# Designing a nanobody against the chaperone NapD

The target is the chaperone NapD from Pectobacterium: MSTVWHVCSVVVHVKTERMAAVSDVLEKLPNVEVAASDSDTGKMAVVLESDSEDTLLKHIASIRELAGVLAVSLVYHQLDEQSQGEEIP

The starting nanobody, numbered sequentially along its chain, is: QVQLVESGGGLVQAGGSLRLSCAASGFTGKIIRMRWYRQAPGKEREWVAAITIRKGNTYYADSVKGRFTISRDNAKNTVYLQMNSLKPEDTAVYYCNVLEQIDLYSPRPYWGQGTQVTVSA

Predicted structure:
Amino acid sequence: MSTVWHVCSVVVHVKTERMAAVSDVLEKLPNVEVAASDSDTGKMAVVLESDSEDTLLKHIASIRELAGVLAVSLVYHQLDEQSQGEEIP
Amino acid sequence: QVQLVESGGGLVQAGGSLRLSCAASGFTGKIIRMRWYRQAPGKEREWVAAITIRKGNTYYADSVKGRFTISRDNAKNTVYLQMNSLKPEDTAVYYCNVLEQIDLYSPRPYWGQGTQVTVSA
Repeated sequence: MSTVWHVCSVVVHVKTERMAAVSDVLEKLPNVEVAASDSDTGKMAVVLESDSEDTLLKHIASIRELAGVLAVSLVYHQLDEQSQGEEIP
Repeated sequence: QVQLVESGGGLVQAGGSLRLSCAASGFTGKIIRMRWYRQAPGKEREWVAAITIRKGNTYYADSVKGRFTISRDNAKNTVYLQMNSLKPEDTAVYYCNVLEQIDLYSPRPYWGQGTQVTVSA
């Protein structure tokens, strides 16, 4: 049985006054990490991972619903990692 | 460019142990995640274990839970995979994978060349 680990990176755009509160919520989630942030623009790079793609999508949807979150944009998704593994010499 | 050096593979009998290492260098951004994958002959590459760099949270595939332990040494930018109670089914090339965050929009994945682990019955 194969096990696949899904990883994605999103940019979360927040109202700047809400960035600390949103960050606090994200930091409490075990599969979520704030990898970078820019307080001038209200943008945060957020990495999510799980053994289930559905779980990632649910987390992204939950992040979009947090107070002060204006947008969530996908930057990177794991699909290329599965295909790359078969090409290593 | 990021370079990943895996080591610690080898031949071991079933029930034995090995400790793999993966050292990362040459990065310009932050290494935010280090992971182990493996690929047995004729099979798809599968994820084995992951550790988050800042929080230190660990995650394992069901097939290795309780037997493998991932850990890290932040000072050396090195991740380890302690493999105990090895089975012939664990025979594979083990690859280190890292994710480097350069800026908000440029996460970059990198793969090592792999280290062979062979578990004899």

All structures and binding outcomes here are computer predictions, not laboratory measurements.

Round 1. Lys30Tyr, Arg54Tyr and Leu99Met, in the nanobody's CDR1, CDR2 and CDR3 loops respectively, are together predicted to weaken binding. Two positive charges give way to aromatic rings, but neither this variant nor the starting design can be placed reliably on NapD, so no contacts explain the result. The starting design remains the running best.

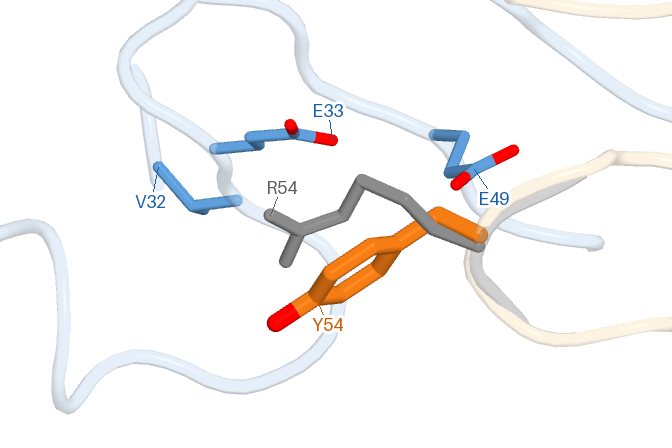
Arg54Tyr near target Val32, Glu33 and Glu49, with the old binder overlaid on the new pose, the old side chain gray, the new one orange and target residues blue. Dashes in these pictures mark polar contacts in a single prediction; the discussion ignores those that don't recur across predictions.

Round 2. Thr52Met in CDR2, with Leu104Glu and Tyr105Val in CDR3, leaves predicted binding about the same. Met52 rests against target Asn31 and Val32, while Val105 finds no lasting partner. Glu104 meets target Lys43 but also lies near target Asp38, whose negative charge may offset any benefit.

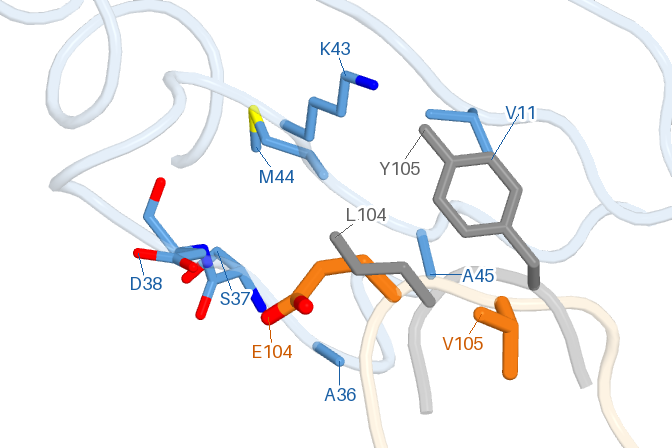
Leu104Glu and Tyr105Val beside target Val11, Asp38 and Lys43.

Round 3. Combining Arg33Phe in CDR1, Tyr59Met in CDR2 and Leu99Pro in CDR3 is predicted to weaken binding. Proline restricts the backbone and could distort CDR3, but with no dependable pose before or after, the cause stays open.

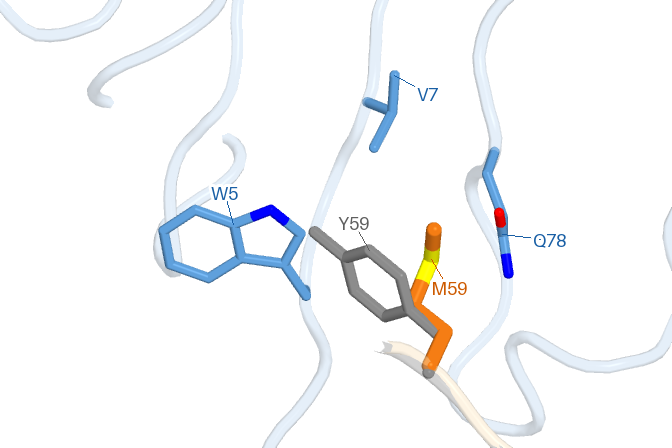
Tyr59Met near target Trp5, Val7 and Gln78, with the old binder overlaid on the new pose.

Round 4. Arg54Trp and Leu104Ile make little difference to predicted binding. Trp54 lies against target Glu33, and Ile104 settles among target Val11, Ala36, Ser37, Asp38, Lys43 and Met44. An aliphatic side chain seems a reasonable match for that partly nonpolar patch, yet the pair brings no net gain and is not kept.

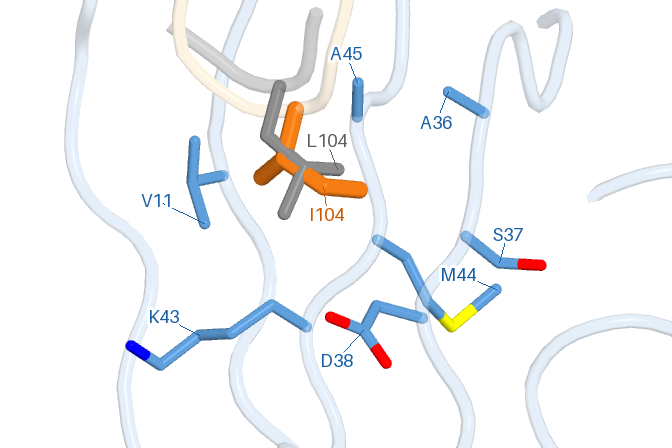
Leu104Ile among target Val11, Ala36, Lys43 and Met44.

Round 5. Lys30Arg and Arg33Ile, both in CDR1, are predicted to strengthen binding. The nanobody now has a defined pose, in which Arg30 forms a salt bridge with target Glu33 and a hydrogen bond to the backbone of target Ala35, while Ile33 leans on target Glu49. Arginine's broad charged tip is well suited to serving two partners at once, though either substitution could account for the gain. Both enter the running best.

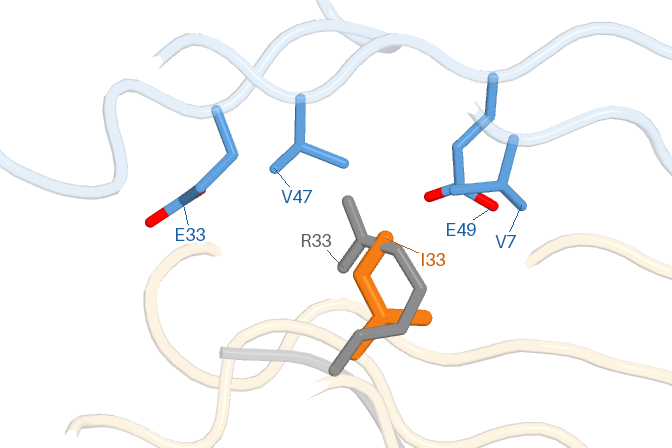
Arg33Ile with target Val7, Glu33, Val47 and Glu49.

Round 6. With Arg54Lys, Leu104Tyr and Pro107Ala, binding is predicted to weaken. In the running best, Arg54 forms salt bridges with target Glu27 and Glu33, Leu104 sits in the patch around target Ala36 and Lys43, and CDR3's Pro107 touches target Ser9, Val75 and Tyr76. The variant has no reliable pose, so the damage cannot be traced to any one site.

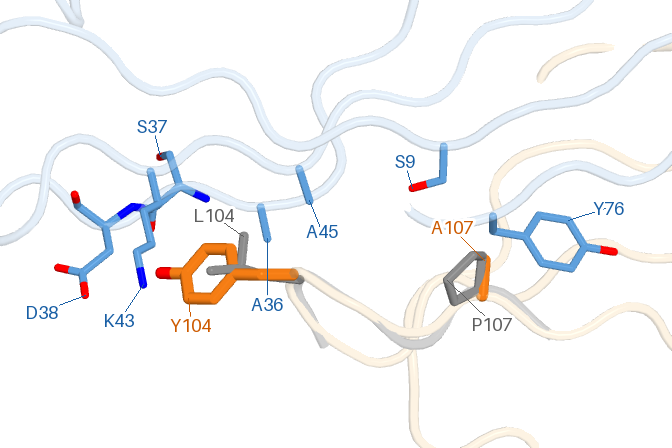
Leu104Tyr and Pro107Ala near target Ser9, Ala36, Lys43 and Tyr76.

Round 7. Arg35Val, at the end of CDR1, is predicted to strengthen binding greatly. The arginine only grazes target Trp5 and Val7, whereas valine packs against Trp5. Nearby, binder Ile33 gains contact with target Val7 and Val47, and framework Tyr37 hydrogen bonds to the backbone of target Trp5. Removing a long, charged side chain probably lets the nanobody close onto this hydrophobic surface. Val35 is carried forward.

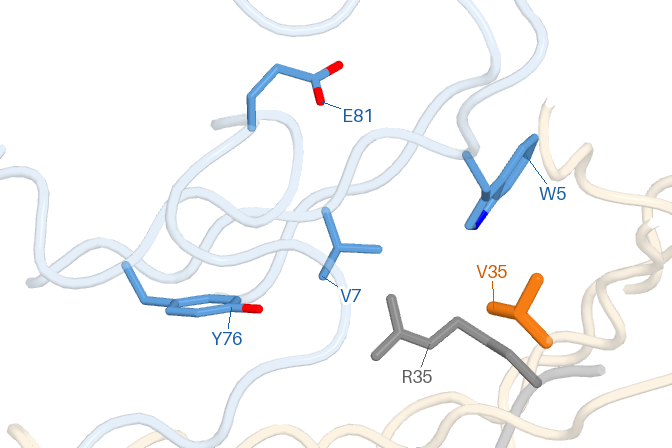
Arg35Val with target Trp5, Val7, Tyr76 and Glu81.

Round 8. Val35Tyr and Leu104Val are predicted to weaken binding sharply. Tyr35 reaches both Trp5 and Val7 of the target, but the contacts just gained by binder Ile33 and Tyr37 disappear, as though the ring props the surfaces apart. Val104 picks up target Val11 while giving up Met44 and Ala45, so it may share the blame.

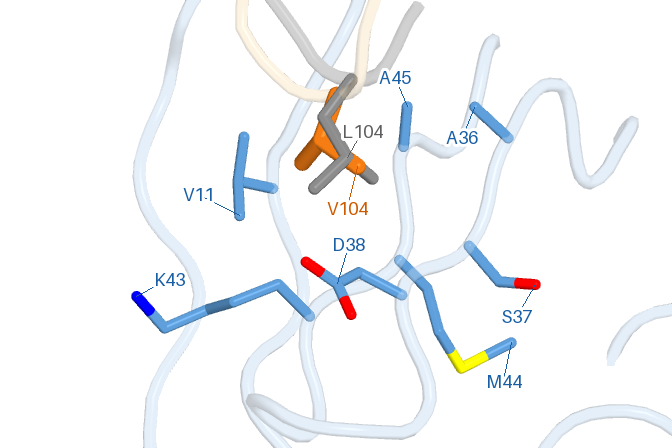
Leu104Val among target Val11, Ala36, Met44 and Ala45.

Round 9. The CDR3 pair Asp103Pro and Pro109Ile is predicted to weaken binding considerably. Pro103 sits against target Ala36, which the aspartate only brushes, and residue 109 trades target Tyr76 for Leu79. Binder Gln101 also loses its hydrogen bond to target Ser9 and its contact with Ala45. Adding one proline and removing another may reshape the loop.

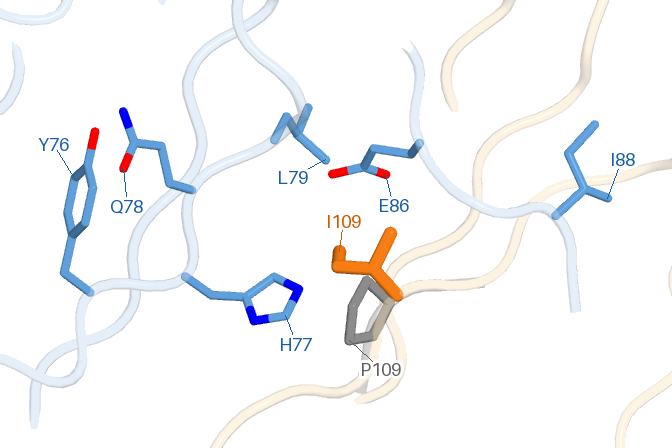
Pro109Ile near target Tyr76, Gln78 and Leu79.

Round 10. Arg54Leu and Leu104Phe bring a large predicted weakening of binding. Leu54 still touches target Glu33 and hydrogen bonds to it through its own backbone, but an uncharged side chain cannot replace the salt bridges to target Glu27 and Glu33. Phe104 keeps leucine's partners and adds target Asp38. Lost charge, added bulk or both could be responsible.

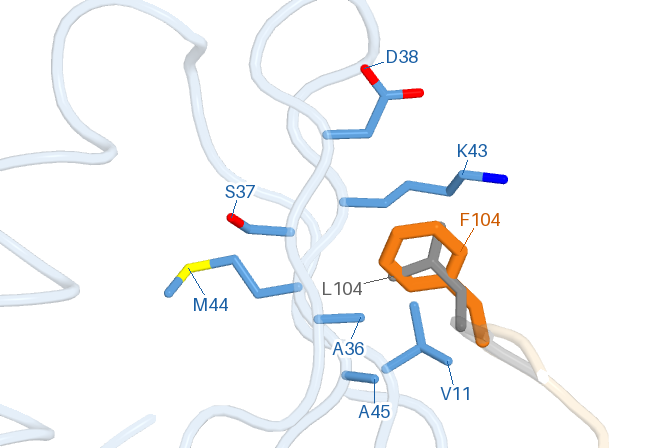
Leu104Phe beside target Val11, Ala36, Asp38 and Lys43.

Round 11. Ile32Arg in CDR1 is predicted to weaken binding markedly. Isoleucine lies across target Glu33, Ala35 and Val47. Arginine leaves Val47, forms a salt bridge with Glu33 and hydrogen bonds to the Ala35 backbone, while binder Arg30 loses its own bond to that backbone. The new arginine seems to compete for a job already being done, at the cost of hydrophobic packing.

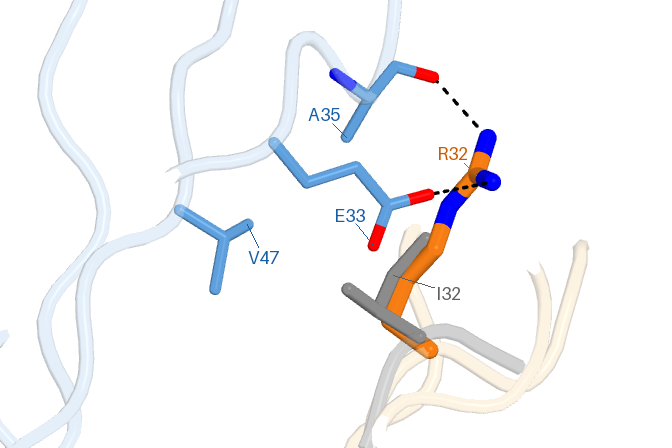
Ile32Arg with target Glu33, Ala35 and Val47.

Round 12. When Leu104Tyr is paired with Tyr105Phe, binding is predicted to weaken steeply. Tyr104 touches only target Asp38 and Lys43, leaving most of leucine's patch. Phe105 lacks the hydroxyl that likely supplies tyrosine's hydrogen bond to target Lys43, and it loses contact with target Val11 too. Binder Gln101 again gives up its bond to target Ser9.

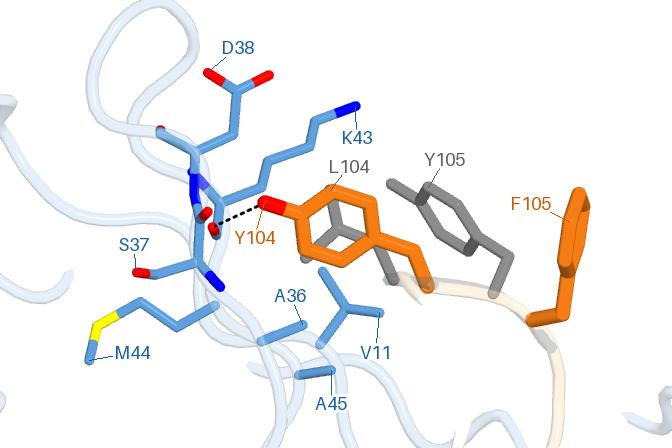
Leu104Tyr and Tyr105Phe near target Val11, Asp38 and Lys43.

Round 13. Ala50Ile, at the start of CDR2, is predicted to weaken binding substantially. Both side chains touch target Trp5, but with isoleucine, binder Tyr37 switches its hydrogen bond from the Trp5 backbone to target Gln78, and binder Arg30 loses its bond to target Ala35. As with Tyr35 in round 8, extra bulk beside the tryptophan appears to disturb the surrounding fit.

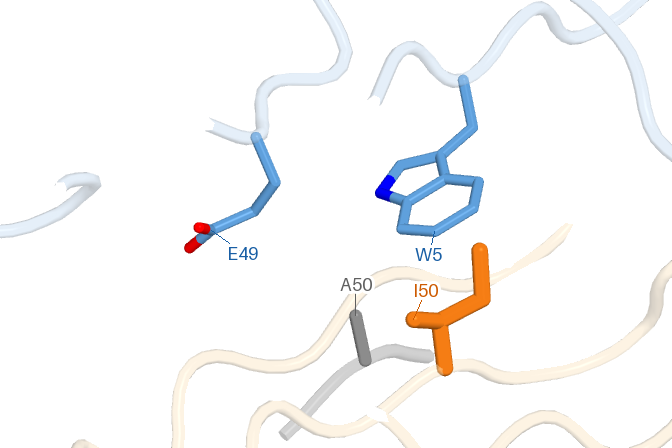
Ala50Ile with target Trp5 and Glu49.

Round 14. Asn97Ala, Leu99Phe and Leu104Ser, all in CDR3, are predicted to weaken binding severely. Ala97 cannot make asparagine's hydrogen bond to target Gln78, residue 99 moves from target Val47 and Tyr76 to Val7, and the small, polar Ser104 leaves its patch to skim target Ser9 and Val75. The whole pose shifts and CDR1 loses some packing, with no single substitution identifiable as the cause.

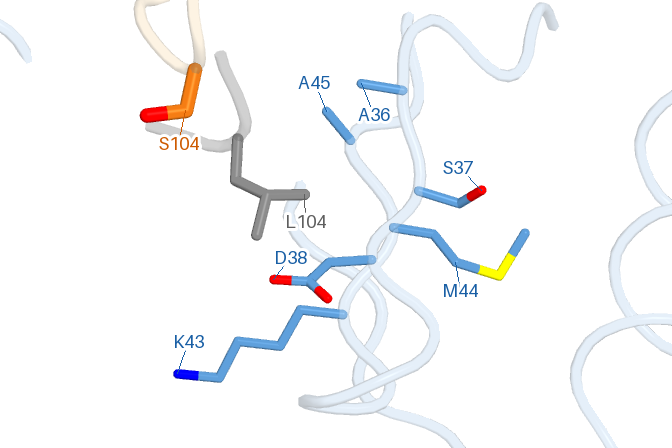
Leu104Ser with target Ala36, Ser37, Lys43 and Met44.

Round 15. Ile33Leu and Tyr105Asn are predicted to weaken binding. Leu33 keeps target Val7 but loses Val47 and Glu49, suggesting that branching matters even at equal size. The shorter Asn105 retains neither tyrosine's contact with target Val11 nor its hydrogen bond to Lys43. CDR2 also loses hydrogen bonds to the target backbone at Leu29 and Pro30.

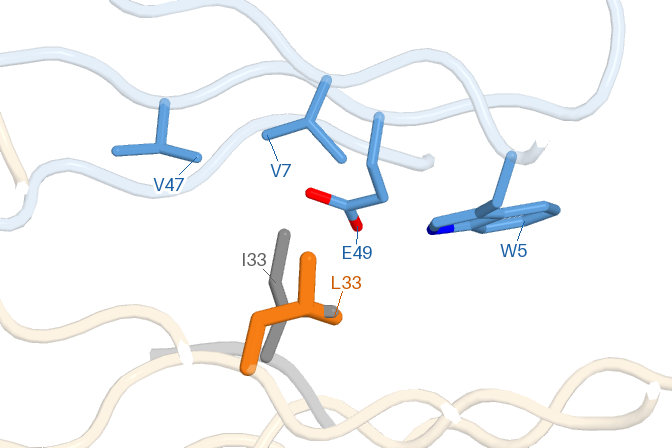
Ile33Leu with target Trp5, Val7, Val47 and Glu49.

Round 16. On its own, Leu104Phe is predicted to weaken binding greatly. The ring touches all of leucine's partners plus target Asp38, but binder Leu99 loses target Val47, and binder Gln101 loses target Ser9 and Ala45. Fitting an aromatic ring here apparently displaces other parts of CDR3. This substitution could account for round 10 by itself, leaving the cost of Arg54Leu unknown.

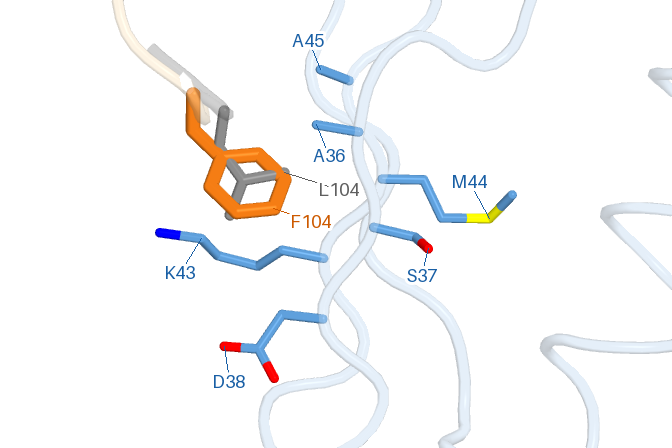
Leu104Phe among target Ala36, Asp38, Lys43 and Ala45.

Round 17. Leu99His, Leu104Ile and Pro109Thr are together predicted to strengthen binding. His99 rests on target Val7 in place of Val47 and Tyr76, Ile104 exchanges target Ala45 for Val11, and Thr109 gives up proline's contact with target Tyr76. Isoleucine may fill its patch better without adding bulk, but some CDR1 and CDR2 contacts vanish, and the contacts do not clearly explain the gain. All three substitutions join the running best.

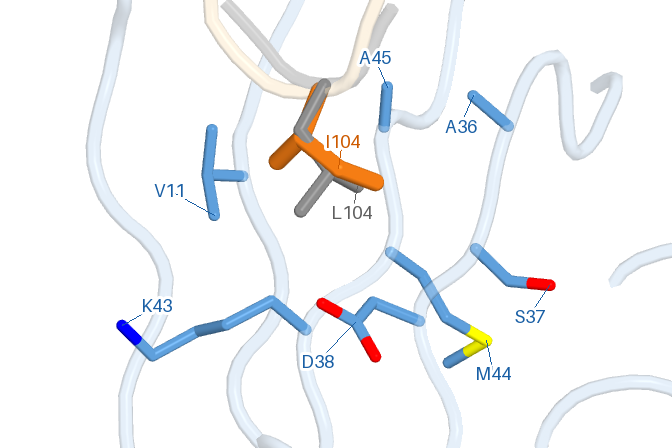
Leu104Ile beside target Val11, Ala36, Lys43 and Ala45.

Round 18. Thr109Ser leaves predicted binding essentially unchanged. Serine hydrogen bonds to target Gln78, where threonine has no consistent partner. Such a bond may simply replace one with water, for little net benefit, and Thr109 stays.

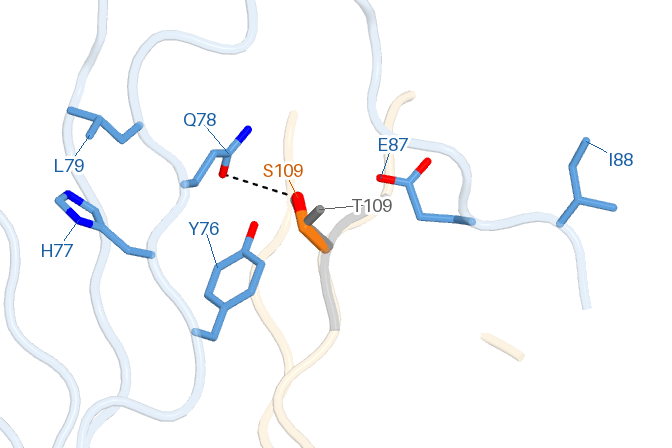
Thr109Ser near target Tyr76, His77, Gln78 and Leu79.

Round 19. With Thr109Val, binding is predicted to stay about level. Swapping the hydroxyl for a methyl group restores contact with target Tyr76, to no evident advantage. This position seems indifferent among the small side chains tried, and the running best stands.

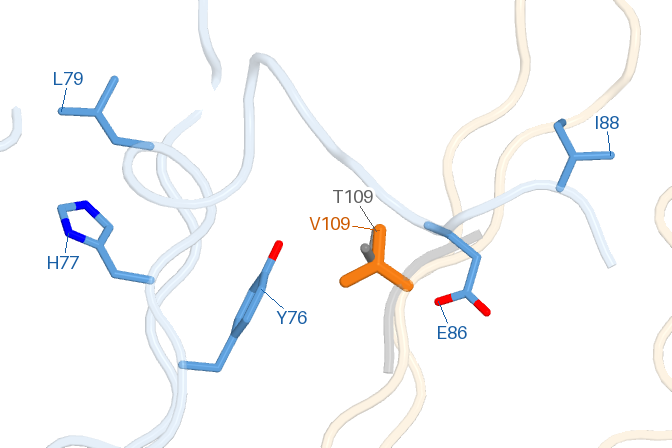
Thr109Val near target Tyr76, Leu79 and Ile88.

The best design overall comes from round 17 and is predicted to bind far more strongly than the start. It carries Lys30Arg, Arg33Ile, Arg35Val, Leu99His, Leu104Ile and Pro109Thr: QVQLVESGGGLVQAGGSLRLSCAASGFTGRIIIMVWYRQAPGKEREWVAAITIRKGNTYYADSVKGRFTISRDNAKNTVYLQMNSLKPEDTAVYYCNVHEQIDIYSPRTYWGQGTQVTVSA

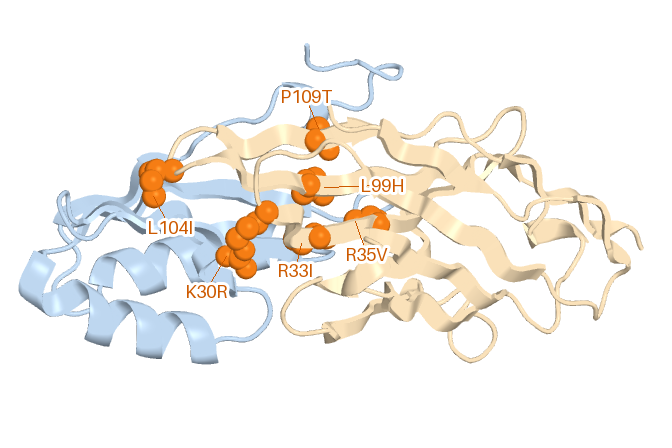
The final complex, with NapD pale blue, the nanobody pale orange and the side chains that differ from the start as orange spheres.

The predictions favor a binder that meets NapD's hydrophobic Trp5, Val7 and Val47 with compact, nonpolar side chains. Valine at binder position 35 has the clearest support, along with alanine at 50 and isoleucine at 32, while isoleucine at 33 is tested only in combination. Binder Tyr37, Trp47 and Tyr59 complete the setting around target Trp5.

Opposite the target's acidic Glu27 and Glu33, the favored design places positive charge at Arg30, Arg54 and Lys55. In CDR3, the predictions prefer a medium aliphatic residue, isoleucine or leucine, at 104, with Tyr105 reaching target Val11 and Lys43 and Gln101 hydrogen bonding to target Ser9. Binder position 109 accepts threonine, serine or valine about equally.

The predictions argue against arginine at binder positions 32 and 35, added bulk beside target Trp5, and aromatic rings at binder position 104. A side chain that gains contacts of its own can still weaken predicted binding, so each substitution is best judged together with what its neighbors keep or lose.